# Nanobody variants against a Bacillaceae HAD family hydrolase

The target is a HAD family hydrolase from Bacillaceae.

Target sequence: MIKAIIFDFDGTIVDTETLWFKVFKEVLETEYSFNLQLEEFAKCIGTTDDVLYDYIDRHAGIPVDREGTKAKVHEKFHQLKDILVLREGIKELIYDMSERGLLLGVASSSARDWVEDYLEKFGIRKYFRSIKTKEDVEKVKPDPALYIKALEALKVKPDEAIAIEDSINGSIAALEAGVKCVVVPNDVTEFMTFHEKAYRYKMFSELPLDELL

Starting nanobody, numbered sequentially: QVQLQESGGGLVQPGGSLRLSCAASGFTFSKTLMYWVRQAPEKGLEWVSTISSNGSKTYYKDSVKGRFTVSRDNAKNTLYLQMNSLKPEDAAQYYCAKLDDDKGIFGFHYGGFDYRGQGTQVTVSS

A model of the two together, with the target as the first chain:
């Protein structure tokens, strides 16, 4: 019997990956006349930025100033981060699961203040009994520690919880913690091939809650 | 172990000036992008300024351009923020920060700066 749902935050509750892609695309087009393709950006998710910069160096025709590019993308991301919104269907899913009496948690590789600030901004903080963030663990996803800490805080067994994720690293983390993983990719992560044990759905409204729970 | 220690905050009247300092240790400061960020009550962390590792390039939030100047002394492992023409909306806890280099381009993806000090308070009286 499922008693808890543990949500990823970035890319799952809010679509931060699409904003990062938009920012990189705009900076690279402006600085290098380089047209970054979404599929190529998606391949770099979960790797070091050297993979992305090596790709750009090979295709841009001039060497990329990596430090300058990092500074400009960080500046632009911070200027635009307030336009982030909830992913379609996530607020309704959170409400429905809360009304069913499920315990809700967050397991995020992101900083606590980032996660808490957006949960408050969107009026959904009250639904979550546990928030576990990078400050709570030594290693973030794909290490299972975030999910293990969330299970402990919710006082449920791994087989009593479902993880909602958008990414390969997140799905690995959940599965290694023994938690059933549902993946609802965003526009960036839809190009990924997920673990065979993950249950993939196109959108949150398609989740077969009566069968999953 | 990365250590960042901010100082130089205080109480100032609108239009006044302060100079913040940040002493850094535990990493190769001269090869690291450095950031100033701030946090007002009931608000999240707000990026203020960035300076390149050799100090040659500086970046500022629009609301502080022309008023704030970031600089660094790599021989002393020290980061500075000269704040002029201070306004009430500049009142905040100010932190120097760096990203965790092994998290790649997605250091900001996690929504926070990976390393920062305890901060120094800037208060602008009305």
């Amino acid at each position: 019997m499922i008693k808890a749902i543990i949500f990823d935050f970035d890319g799952t509750i809010v679509d931060t990956e699409t904003l990062w892609f938009k920012v990189f695309k705009e900076v690279l087009e402006t600085e290098y006349s380089f047209n970054l393709q979404l599929e190529e950006f998606a391949k770099c998710i979960g790797t070091t930025d050297d993979v992305l910069y090596d790709y750009i160096d090979r295709h841009a025709g001039i060497p990329v100033d990596r430090e300058g590019t990092k500074a400009k993308v960080h500046e632009k991301f911070h200027q635009l981060k307030d336009i982030l919104v909830l992913r379609e269907g996530i607020k309704e899913l959170i409400y429905d699961m809360s009304e069913r009496g499920l315990l809700l948690g967050v397991a995020s590789s992101s900083a606590r203040d980032w996660v808490e600030d957006y949960l408050e901004k969107f009026g959904i903080r009250k639904y979550f009994r546990s928030i576990k963030t990078k400050e709570d663990v030594e290693k973030v996803k794909p290490d299972p520690a975030l999910y293990i800490k969330a299970l402990e805080a919710l006082k449920v067994k791994p087989d009593e919880a479902i993880a909602i994720e958008d990414s390969i690293n997140g799905s690995i983390a959940a599965l290694e913690a023994g938690v059933k993983c549902v993946v609802v990719p965003n526009d960036v992560t839809e190009f990924m091939t997920f673990h065979e044990k993950a249950y993939r759905y196109k959108m949150f409204s398609e989740l077969p809650l009566d069968e999953l729970l | 172990q990365v250590q960042l220690q901010e100082s130089g905050g205080g109480l100032v009247q609108p239009g006044g000036s302060l100079r913040l300092s940040c002493a850094a240790s535990g990493f190769t400061f001269s090869k690291t992008l450095m950031y100033w960020v701030r946090q007002a009550p009931e608000k999240g962390l707000e990026w203020v300024s960035t300076i390149s590792s050799n100090g040659s390039k500086t970046y500022y939030k629009d609301s502080v351009k022309g008023r704030f100047t970031v600089s660094r002394d790599n021989a002393k492992n020290t980061l500075y923020l000269q704040m002029n023409s201070l306004k009430p909306e500049d009142a905040a806890q100010y932190y120097c920060a760096k990203l965790d280099d092994d998290k790649g381009i997605f250091g900001f993806h996690y929504g926070g700066f990976d390393y920062r000090g305890q901060g120094t308070q800037v208060t602008v009286s009305s």

All structures and binding effects here are computed, not measured.

## CDR3 and CDR2

The first variant has serine in place of both Phe108 and Asp114 in CDR3. All told, it is predicted to bind more strongly than the start and becomes the parent, the design that further mutations build on. The pose shifts: position 108 trades packing against target Trp20, His74 and His78 for a backbone hydrogen bond to target Ser110, while position 114 loses its salt bridge to target Lys134. Neither mutation can be credited alone.

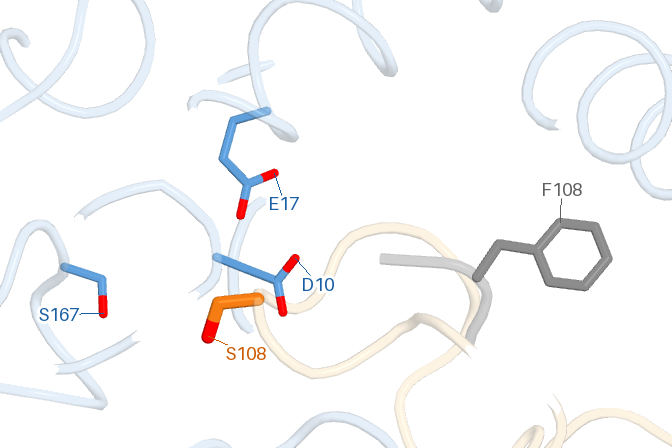
Serine (orange) in place of Phe108 (gray), with the old binder laid onto the new pose and target Asp10, Glu17 and Ser167 in blue. Each close-up shows one of several predicted models, with close polar atoms joined by dashes; the text follows the consensus of the predictions, so the two can differ.

With the parent as the baseline, arginine in place of CDR2's Ser53 sharply lowers predicted affinity. Serine hydrogen-bonds to target Glu67 through both backbone and side chain, whereas the arginine variant cannot be placed reliably.

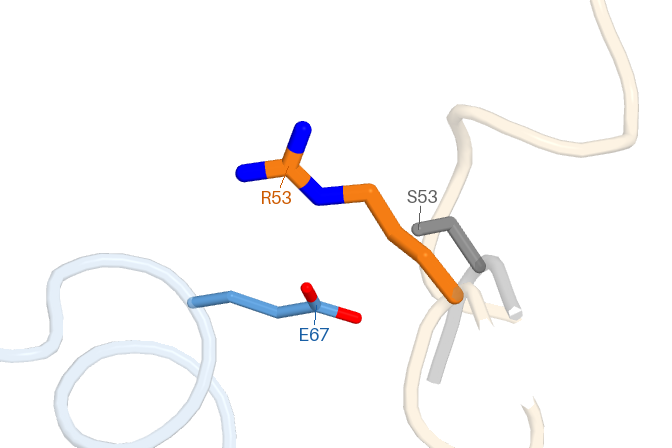
Arginine in place of Ser53, with target Glu67.

Putting lysine in place of Ser53 should make binding much weaker. Again no dependable pose emerges. A positive charge might seem to suit target Glu67, but both results suggest that a long side chain does not fit.

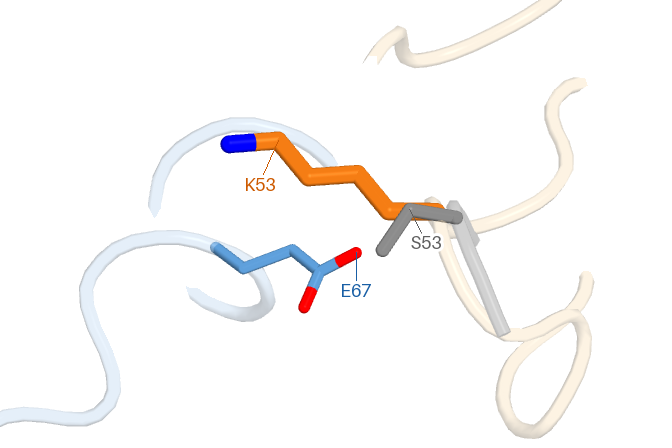
Lysine in place of Ser53, with target Glu67.

## Around target His74 and His78

What phenylalanine in place of CDR3's Gly112 produces is far weaker predicted binding. Glycine only grazes the target, while the ring packs against target Trp20, Phe77, His78 and Trp114. That bulk may displace other parts of the binder, since framework Leu45 loses its backbone hydrogen bond to target Asp117.

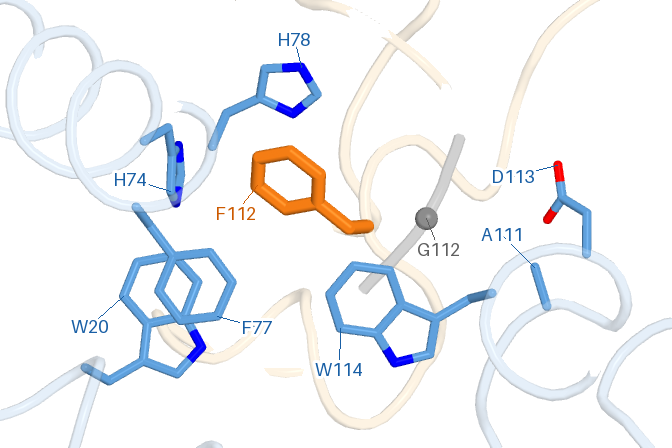
Phenylalanine in place of Gly112, with target residues including Trp20, Phe77, His78 and Trp114.

The binder bearing phenylalanine in place of CDR1's Tyr35 is expected to stick less well than the parent. Both rings rest on target His74, so the local contact does not explain this. Elsewhere, some packing is gained, but binder Leu45 and Asp100 lose contacts with target Asp117 and Lys134.

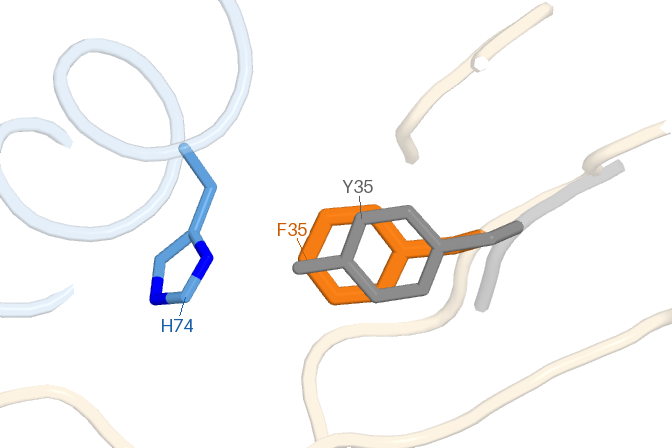
Phenylalanine in place of Tyr35, with target His74.

With valine in place of Tyr35, the modelled complex seems more tightly bound, and this becomes the parent. Valine hardly reaches target His74, while binder Ser114 gains packing against target Glu135. Removing the ring may let the neighboring CDR3 settle better.

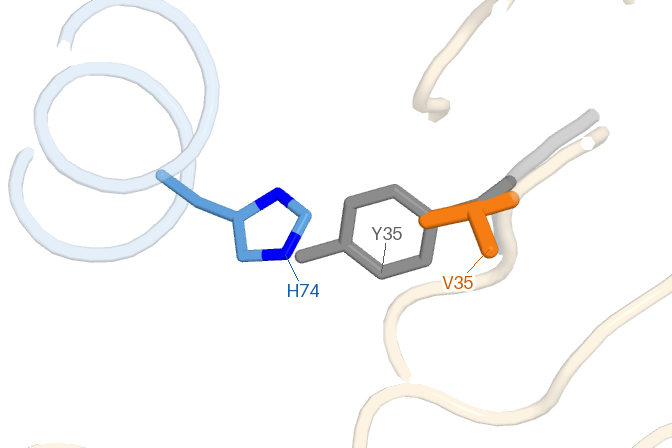
Valine in place of Tyr35, with target His74.

## The base of CDR3

All told, the variant with glycine in place of Ser114 is predicted to bind far more weakly. Serine's hydrogen bond and packing with target Glu135 give way to glancing contact, and binder Leu45 and Trp47 lose contacts too. Added backbone flexibility may contribute.

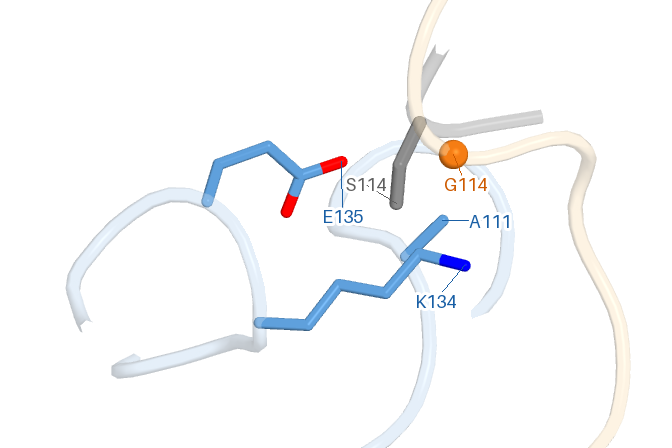
Glycine in place of Ser114, with target Ala111, Lys134 and Glu135.

Relative to the parent, lysine in place of Phe113 greatly lowers computed affinity. Phenylalanine lies against target His74 and His78 and makes a backbone hydrogen bond to target Asp113. Lysine keeps none of this and the pose shifts, suggesting that the ring anchors the loop.

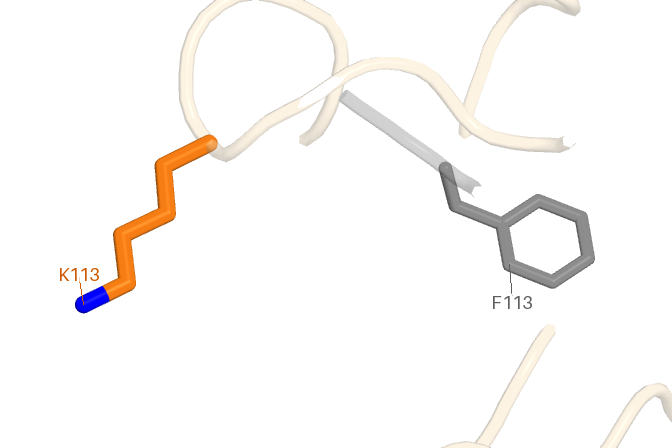
Lysine in place of Phe113, with the old binder laid onto the new pose.

Introducing threonine in place of Asp100 should make binding much weaker. Aspartate forms a salt bridge with target Lys134, whereas neutral threonine finds no lasting partner. Neighboring binder Asp101 also loses its bridge to target Lys70, so lost charge pairing is the likely cause.

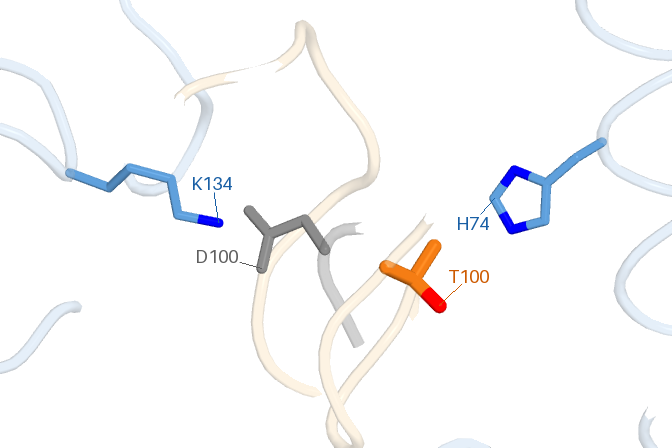
Threonine in place of Asp100, with target His74 and Lys134.

Aspartate in place of Gly111 produces far weaker predicted binding. Neither residue makes more than light contact. The binder gains backbone hydrogen bonds to target Gly46 and Thr47, but its Leu45 loses hold of target Asp113 and Asp117, and its Phe113 leaves target His74.

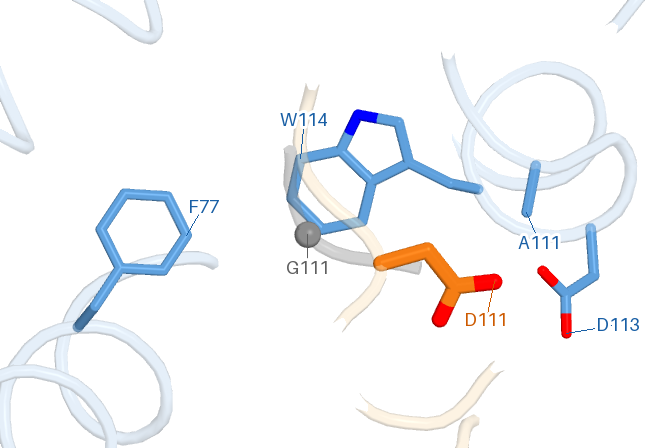
Aspartate in place of Gly111, with target Phe77, Ala111, Asp113 and Trp114.

## Around target Glu67

The binder bearing isoleucine in place of CDR2's Ser52 is predicted to stick better than the parent, and it is carried forward. Serine only brushes target Glu67, while isoleucine packs against it, plausibly using the glutamate's nonpolar stem. Binder Phe106 also gains backbone hydrogen bonds to target Gly46 and Thr47.

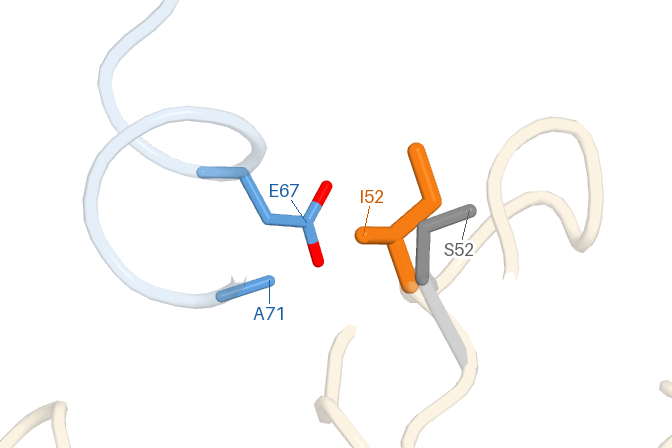
Isoleucine in place of Ser52, with target Glu67 and Ala71.

With isoleucine in place of CDR1's Leu33, the modelled complex seems about as tightly bound, so leucine stays. The similarly sized side chain keeps target Glu67 and exchanges packing on Ala71 for Lys70.

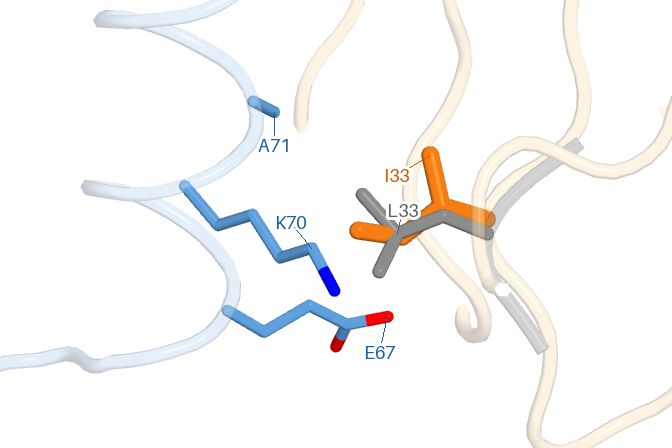
Isoleucine in place of Leu33, with target Glu67, Lys70 and Ala71.

## From target Ala71 and His78 to Lys134 and Glu135

Overall, the variant with valine in place of CDR2's Thr50 and glycine in place of Phe113 is predicted to bind more weakly. Valine firms up a marginal contact with target Ala71. Glycine gives up the packing on target His74 and His78, and its backbone bonds to target Glu135 in a shifted pose. The missing ring is a plausible cause, but the two mutations are not separated.

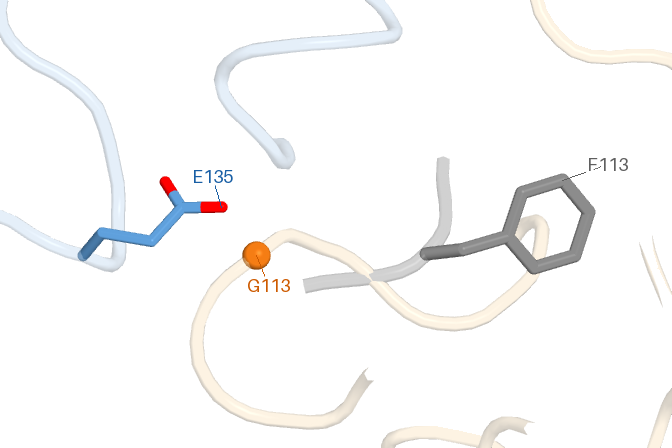
Glycine in place of Phe113, with target Glu135 and the old binder laid onto the new pose.

Against the current parent, which carries Ile52, aspartate in place of Gly111 lowers predicted affinity. It gains a salt bridge to target Lys134 but loses glycine's backbone hydrogen bond to target His78. Setbacks in both backgrounds suggest that this part of CDR3 relies on glycine's small size or flexibility.

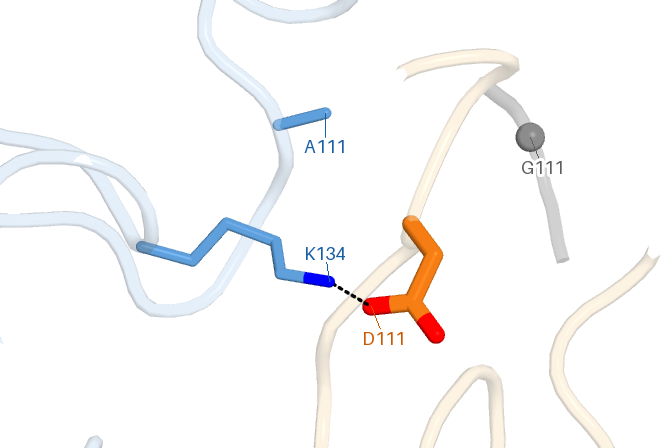
Aspartate in place of Gly111, with target Ala111 and Lys134 and the old binder laid onto the new pose.

Putting tryptophan in place of Ser114 should make binding far weaker. The hydrogen bond to target Glu135 disappears, and the ring lies against target His78 instead. The pose shifts and binder Leu45 and Trp47 lose contacts, as though the rigid ring cannot fit where serine sits.

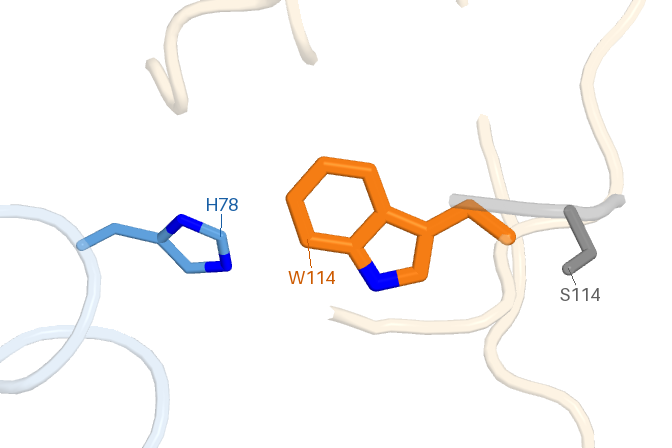
Tryptophan in place of Ser114, with target His78 and the old binder laid onto the new pose.

What tyrosine in place of Phe113 produces is essentially unaltered predicted binding, and phenylalanine stays. Tyrosine preserves the ring's packing and the backbone bond, and adds hydrogen bonds to target His74 and His78. These may only repay the cost of taking the hydroxyl out of water.

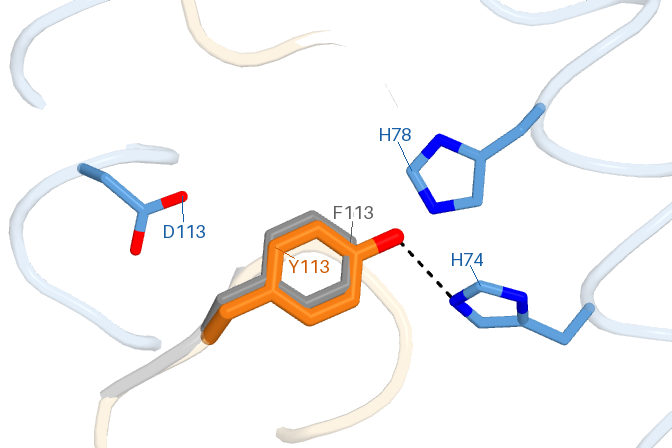
Tyrosine in place of Phe113, with target His74, His78 and Asp113.

The binder bearing arginine in place of Ser114 is expected to stick about as well as the parent, which is kept. Arginine trades serine's hydrogen bond for packing against target Ala111, Lys134 and Glu135, bringing its positive charge near that lysine. Gains and losses elsewhere may also cancel. Unlike tryptophan, it can presumably bend to fit.

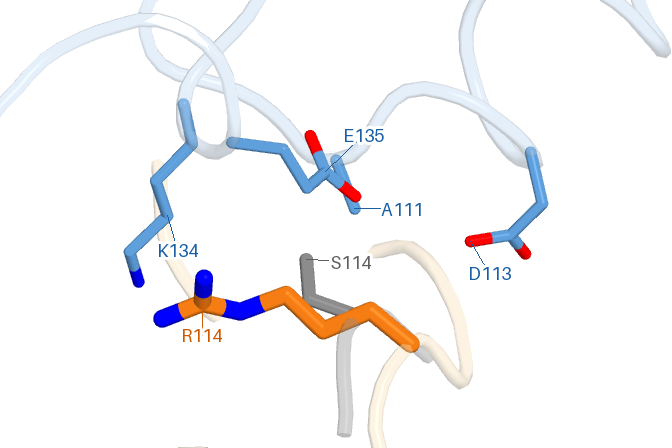
Arginine in place of Ser114, with target Ala111, Asp113, Lys134 and Glu135.

## CDR1 against the target helix

With phenylalanine in place of Leu33, the modelled complex seems more loosely bound. The ring keeps leucine's contacts with target Glu67 and Ala71 and adds Lys70. However, binder Ile52 loses its packing and Ser53 its backbone bond to that glutamate, suggesting that the ring crowds CDR2.

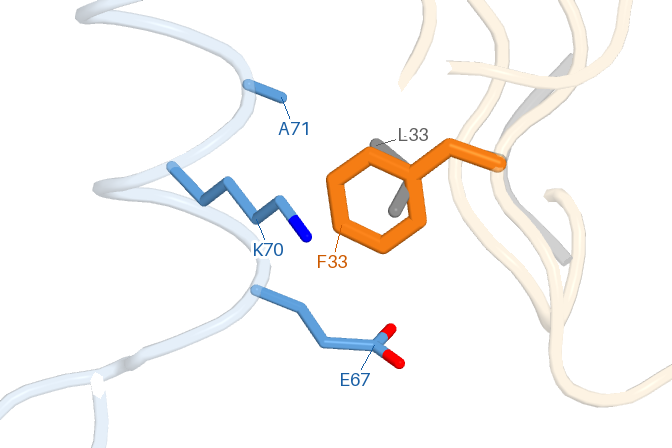
Phenylalanine in place of Leu33, with target Glu67, Lys70 and Ala71.

## The whole interface

The best design has valine in place of Tyr35, isoleucine in place of Ser52, and serine in place of both Phe108 and Asp114. It is predicted to bind far better than the start, with a confidently modelled interface.

Its sequence: QVQLQESGGGLVQPGGSLRLSCAASGFTFSKTLMVWVRQAPEKGLEWVSTIISNGSKTYYKDSVKGRFTVSRDNAKNTLYLQMNSLKPEDAAQYYCAKLDDDKGIFGSHYGGFSYRGQGTQVTVSS

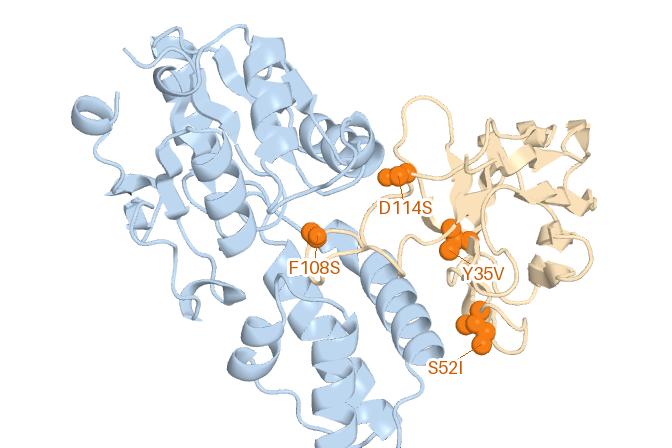
The final complex, with the target pale blue, the binder pale orange and side chains that differ from the start as orange spheres.

Along the target helix from Glu67 to His78, the predictions favor medium aliphatic side chains at binder positions 33 and 52, a small hydrogen-bonding serine at 53, valine over a ring at 35, and phenylalanine or tyrosine at 113. In CDR3 they also favor glycine at 111 and 112, aspartate at 100 facing target Lys134, and serine at 114 facing target Glu135, with arginine tolerated there.

Binder Phe106 packs into a largely hydrophobic patch including target Phe24, Phe41 and Ile45, and framework Leu45 and Trp47 add contacts, although none of these three is varied.

The predictions argue against long basic side chains at binder position 53, phenylalanine at 33 or 112, threonine at 100, aspartate at 111, lysine at 113, and glycine or tryptophan at 114. More broadly, they favor keeping the existing anchors seated over adding bulk for the sake of new local contacts.